# Side-chain replacements in a minibinder against a DUF5615 family PIN-like protein

A loop phenylalanine stands out on the DUF5615 family PIN-like protein of Mobiluncus mulieris, where two helices of a 66-residue minibinder gather around its ring. All structures and outcomes here are computed, with a prediction rather than an experiment deciding each comparison.

Target sequence: MPKARFFIDRCLESPSLIKGLREAGLDVVTMRDVFGDRGEQVTDLEWLRYCGQHNLIALTKDSRISRNQVEREAVIANKVRYVRTTAAGLRIDMIQDRILQHRKKLENLINQAGPTFHKIDGFGFTNETLKMLKKSQHPSNQ

Starting binder: MKTVAELKAEYYELFDEQEDRMYAWAKENGVKDSIADDKFYEKFPEDAEKLQGYEKRIHELEAAEQ

Predicted structure:
Amino acid sequence: MPKARFFIDRCLESPSLIKGLREAGLDVVTMRDVFGDRGEQVTDLEWLRYCGQHNLIALTKDSRISRNQVEREAVIANKVRYVRTTAAGLRIDMIQDRILQHRKKLENLINQAGPTFHKIDGFGFTNETLKMLKKSQHPSNQ
Amino acid sequence: MKTVAELKAEYYELFDEQEDRMYAWAKENGVKDSIADDKFYEKFPEDAEKLQGYEKRIHELEAAEQ
């Protein structure tokens, strides 16, 4: 069974977080690992396409995915396994703890076909896939 | 007398409201979306405390039900 690999979006690209996730045994790659110095100029479309092409589970902090149809469509088109975490002003070590609390569920995402949308918050690990697919359809969807 | 379900609904409504304010504030102040939540909650820590208060209350109620 393939081991899950995670792509860390730039909003979570803290050296201490990356170190903590790797020390816990997660296989993570970062925006800087993949795109180097141009990482700040990489669009959401570009890194989401990269995730789809390389079978990476996308891990990001609070994104505007619910308001960003282009980003949602990129996740869908590239069949990305997408996970967002809510920060709500949490320190980076608390964000790390929240991610690792759901490590088993996160790693098991490799066993599901994308696209998937999940949210990590203070209440758990929630599947948002159906909700996000519905948001990508126009308002007359019956 | 609020239930766990009612408190979660309030939490998510408040979170959505704060997210709307956060990105409006970030646009108005020239703050990049990638650091908007860090800067927003640094400037408005009481908003983070409101969300964390809901989480704490809900966890306490869920623990009491077990």

Binder helices 1 and 3 meet that phenylalanine, target F123, while helix 2 faces target K61 and the target's A87–R91 loop. Every replacement is in the binder, and each mutant is compared with its parent, the best design so far.

## The target's A87–R91 loop and nearby basic residues

The predicted interface for Y41M is worse than the parent's. Y41 rests against target A88 and G89, whereas the mutant cannot be placed reliably. A flat ring may suit these small residues better than flexible methionine does.

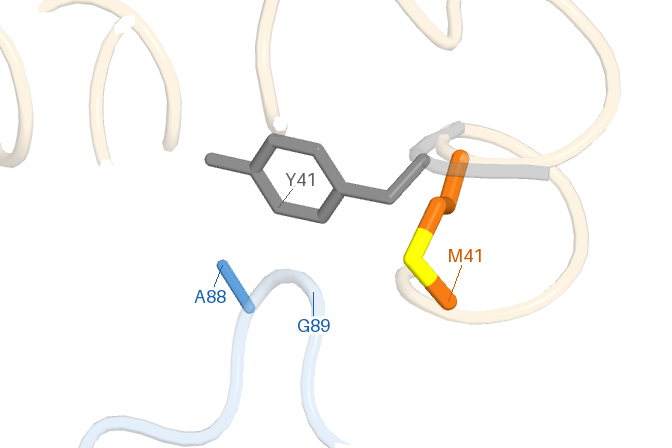
Y41M beside target A88 and G89, with the old side chain gray, the new one orange and target residues blue. These views use one predicted model apiece and draw its polar contacts as dashes; some don't hold up in repeat predictions, and the text doesn't count them.

With D16F and D37Q, modelled target engagement improves, and both are carried forward. D16 only grazes target R67, but F16 lies against target S63, R64 and R67. Q37 trades a salt bridge to target K61 for hydrogen bonds to that lysine and the target backbone at A87 and L90. The binder shifts, and either replacement could account for the gain.

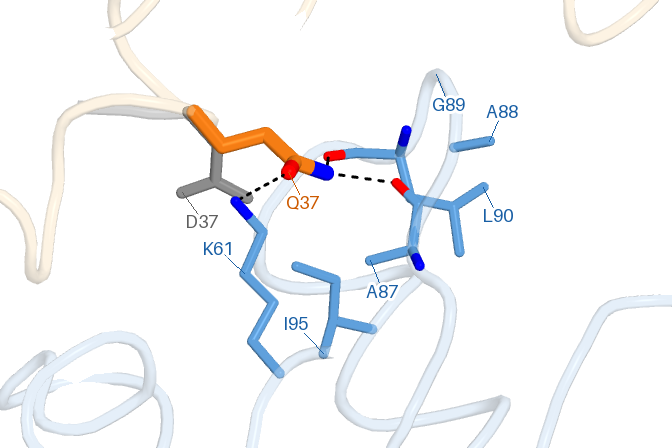
D37Q near target K61, A87 and L90, with the old binder laid onto the new pose.

Y41E with E55Y is predicted to be strongly detrimental to binding. The pair removes the ring on target G89 and the salt bridge to target R98, and no dependable pose emerges. Their separate costs are unknown.

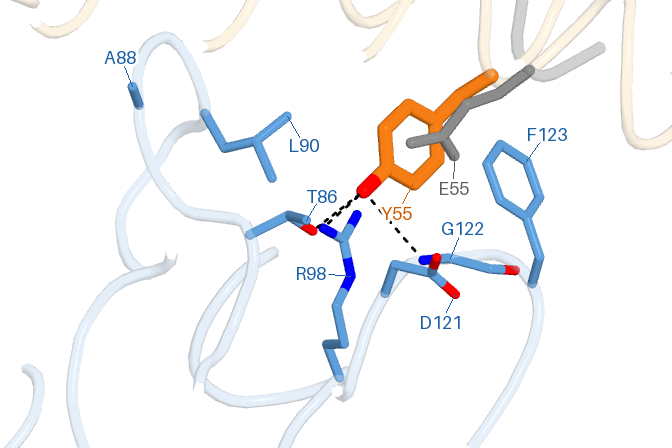
E55Y near target R98 and F123.

The computed interface for F40Y is better than the parent's, and the replacement is kept. Neither ring touches the target consistently, so the effect may be indirect. Elsewhere, binder Y12 gains a hydrogen bond to target K119, and binder F16 reaches target D62.

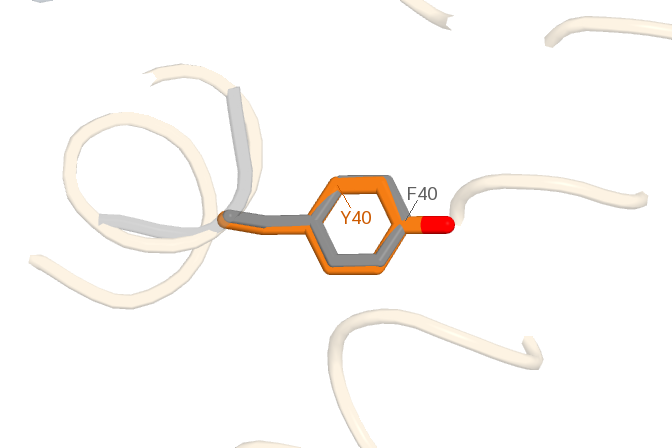
F40Y, with no target residue close enough to draw.

## Helices 1 and 2 around target K61

With Y12L, E19N and D20Y, predicted engagement falls sharply. In the parent, Y12 hydrogen-bonds to target K119 and D121, while E19 and D20 pair with target K61 and R64. The mutant has no reliable pose, perhaps because it lacks both the hydroxyl and the two charges.

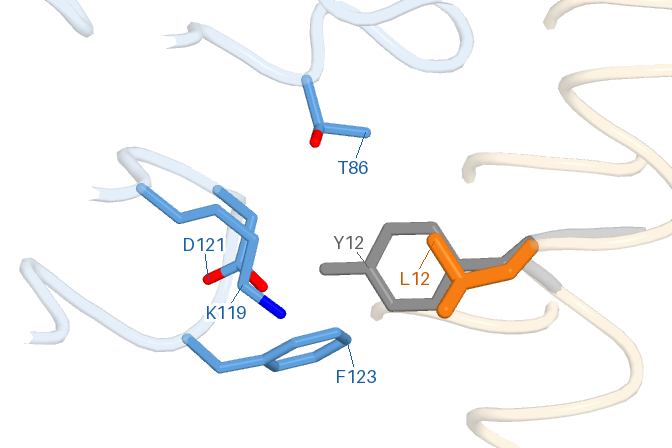
Y12L near target T86, K119 and D121, with the mutant laid onto the parent's pose.

F16D, Q37E and D38E together are expected to harm binding greatly. D16 gives up the ring's broad packing, and E38 loses the aspartate's contacts with target R91 and I92. In the shifted pose, E37 forms a salt bridge with target K61, which apparently does not compensate.

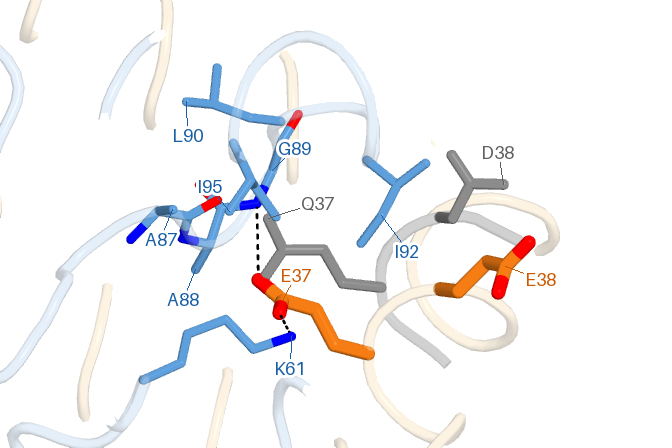
Q37E and D38E near target K61, A88 and I92.

The modelled interface for Y11F, D33S and Q37N is better than the parent's, and all three are retained. F11 keeps the packing on target A88 and F123, and S33 remains peripheral. The shorter N37 preserves the amide's hydrogen bonds and meets target I95, while binder Y12 exchanges its hydrogen bond to target K119 for one to target T86. No replacement can be credited alone.

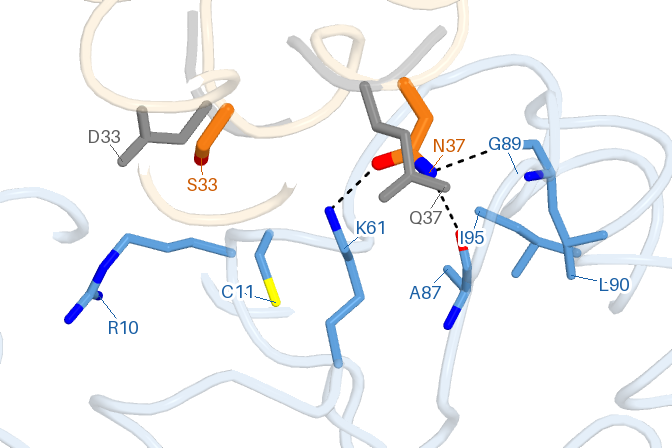
Q37N and D33S with target R10, C11, K61, A87, L90 and I95.

## The flanks of helices 1 and 3

E13Q greatly reduces computed engagement. Neither side chain holds a target contact, although binder F16 loses its packing on target D62. The negative charge may matter near this arginine-rich surface, but the contacts do not explain so large an effect.

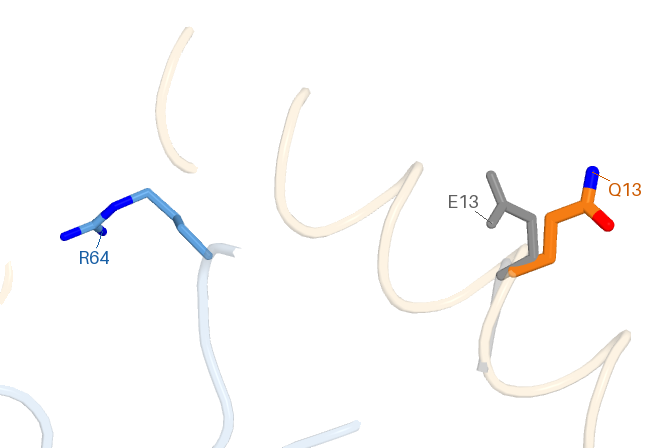
E13Q with target R64.

A48Q is predicted to be very unfavorable for binding. Q48 still lies against target G89 and adds a hydrogen bond to its backbone, but binder E19 loses its salt bridge to target K61. The larger side chain may disturb the fit elsewhere.

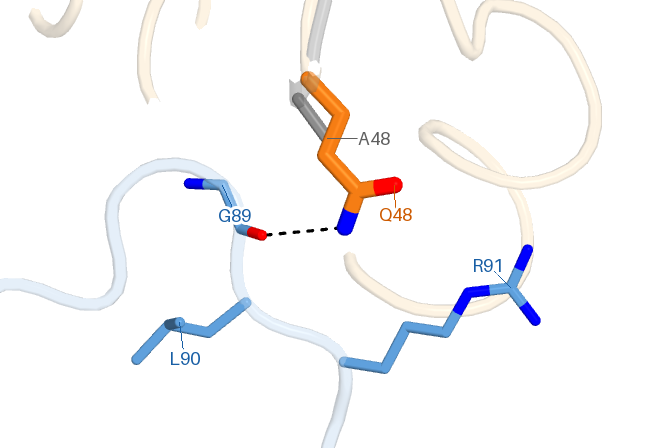
A48Q beside target G89, L90 and R91.

## Helix 1 against target T86 and D121

The predicted interface for Y12D, A48E and Q52E is far worse than the parent's. Y12 normally hydrogen-bonds to target T86 and D121, while A48 and Q52 contact target G89. The mutant's placement is uncertain, but acids facing target D121 and the loop backbone plausibly fit poorly.

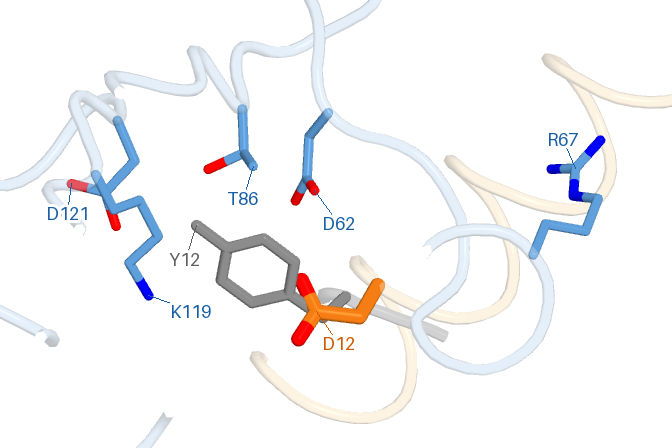
Y12D among target D62, T86, K119 and D121.

With Y12W, E13Y and F16V, modelled engagement is much reduced. W12 keeps the tyrosine's packing without its hydrogen bonds, V16 only brushes target S63 and R67, and Y13 makes no lasting contact. Any of the three may contribute.

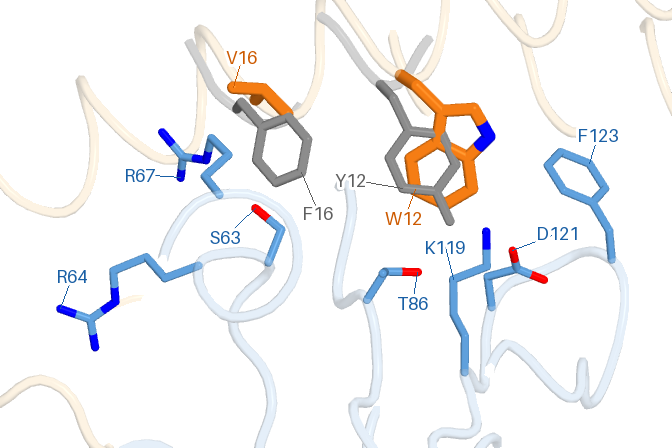
Y12W and F16V with target S63, R67, T86 and D121.

Y12F with S34R is expected to be severely detrimental to binding. F12 lacks the hydroxyl that bonds to target T86 and D121, and R34 puts bulk where serine fits against target E13 and S14. No trustworthy pose results, and the two effects cannot be separated.

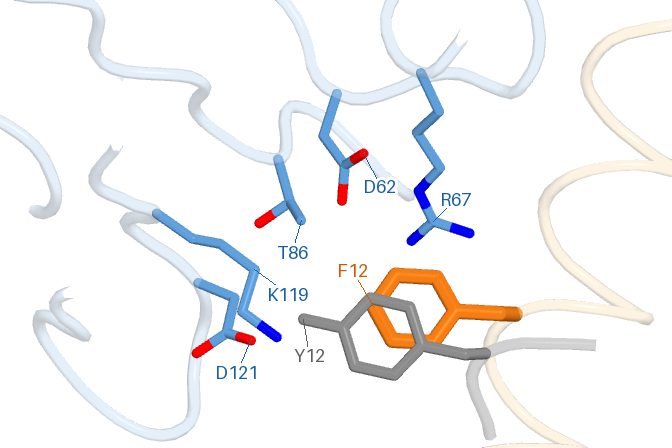
Y12F near target T86, K119 and D121.

## The binder loop and helix 2 near target I92

The computed interface for D38N with L51R is much poorer than the parent's. N38 leaves target I92 for a hydrogen bond to target K61, and R51 swaps nonpolar packing on target A88 for a backbone hydrogen bond. The binder shifts, bringing its E19 near the like charge of target D62, which may add to the cost.

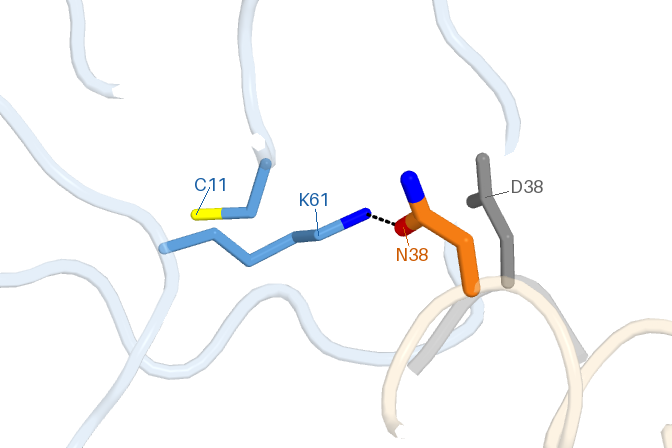
D38N with target C11 and K61, the old binder laid onto the new pose.

S34E with I35E lowers predicted engagement steeply. E34 still touches target E13 but loses target S14, and E35 gives up the hydrophobic contact with target I92. Both charge repulsion and lost packing are plausible causes.

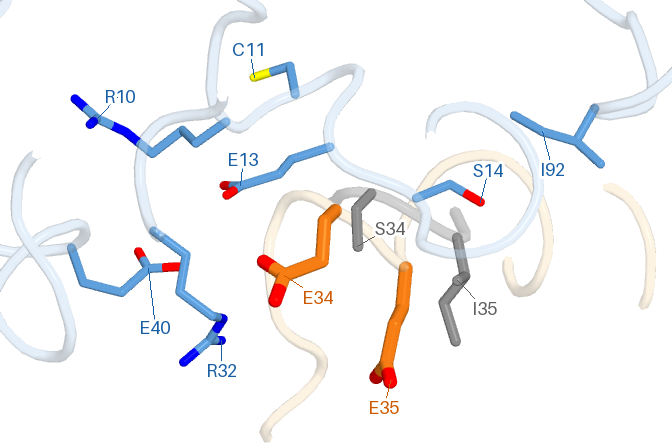
S34E and I35E near target E13, S14 and I92.

## Helix 1 from target F123 to R67

K8E, E13P and S33K are together predicted to damage binding severely. Binder positions 8 and 11 lose target F123 as the pose shifts, and binder Y12 moves from target T86 toward target D62 and R67. Neither P13 nor K33 holds a contact, though proline may distort helix 1.

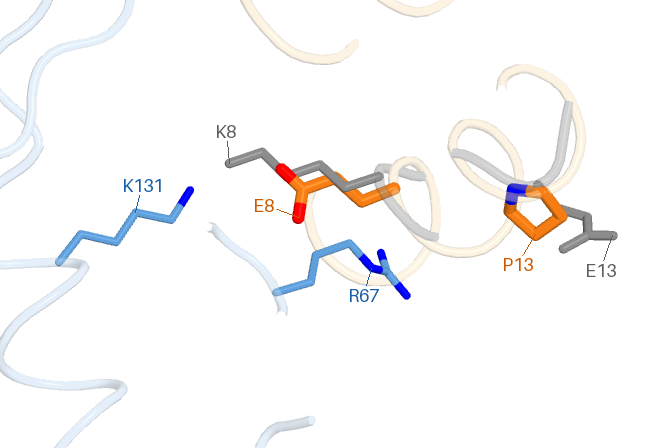
K8E and E13P with target R67 and K131, the old binder laid onto the new pose.

The modelled interface for F16S is far worse than the parent's. F16 spans target D62, S63, R64 and R67, whereas serine scarcely reaches the last of these. Binder Y12 and F15 also lose contacts, suggesting that the ring helps seat this stretch of helix.

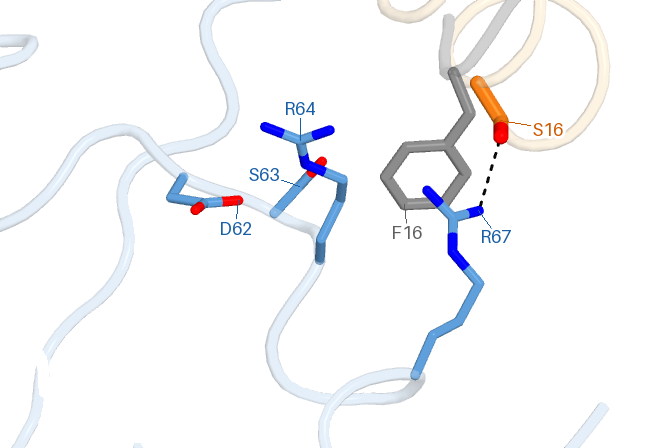
F16S beside target D62, S63, R64 and R67.

## The whole interface

The best design carries Y11F, D16F, D33S, D37N and F40Y. Its interface is predicted with confidence and ranks far above that of the start.

Final binder: MKTVAELKAEFYELFFEQEDRMYAWAKENGVKSSIANDKYYEKFPEDAEKLQGYEKRIHELEAAEQ

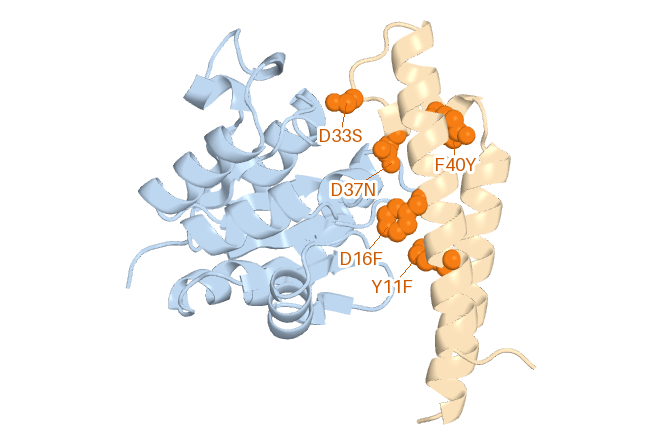
The final complex, with the target pale blue, the binder pale orange and side chains that differ from the start as orange spheres.

The predictions favor aromatic side chains along binder helix 1. F16 against target D62–R64 and R67 has the clearest support. Binder Y12 supplies packing and hydrogen bonds at target T86 and D121, though it is only altered alongside other positions. Binder K8, F11, E55, I58 and H59 surround target F123.

Along the target's A87–R91 loop, the models favor tyrosine at binder position 41, a small residue at 48 and, on evidence from combined replacements, a neutral amide at 37. Binder I35 and L51 provide nonpolar packing, and binder D38 bonds to the backbone of target I92. Acids at binder positions 19, 20 and 55 pair with target K61, R64 and R98. Binder E13 and Y40 are preferred despite lacking steady contacts.

The predictions disfavor small side chains at binder position 16, and combinations that put acids beside target E13 or D121, replace nonpolar contacts with charges, or introduce proline into helix 1. An added hydrogen bond or salt bridge is no assurance of a better predicted interface when existing contacts are lost.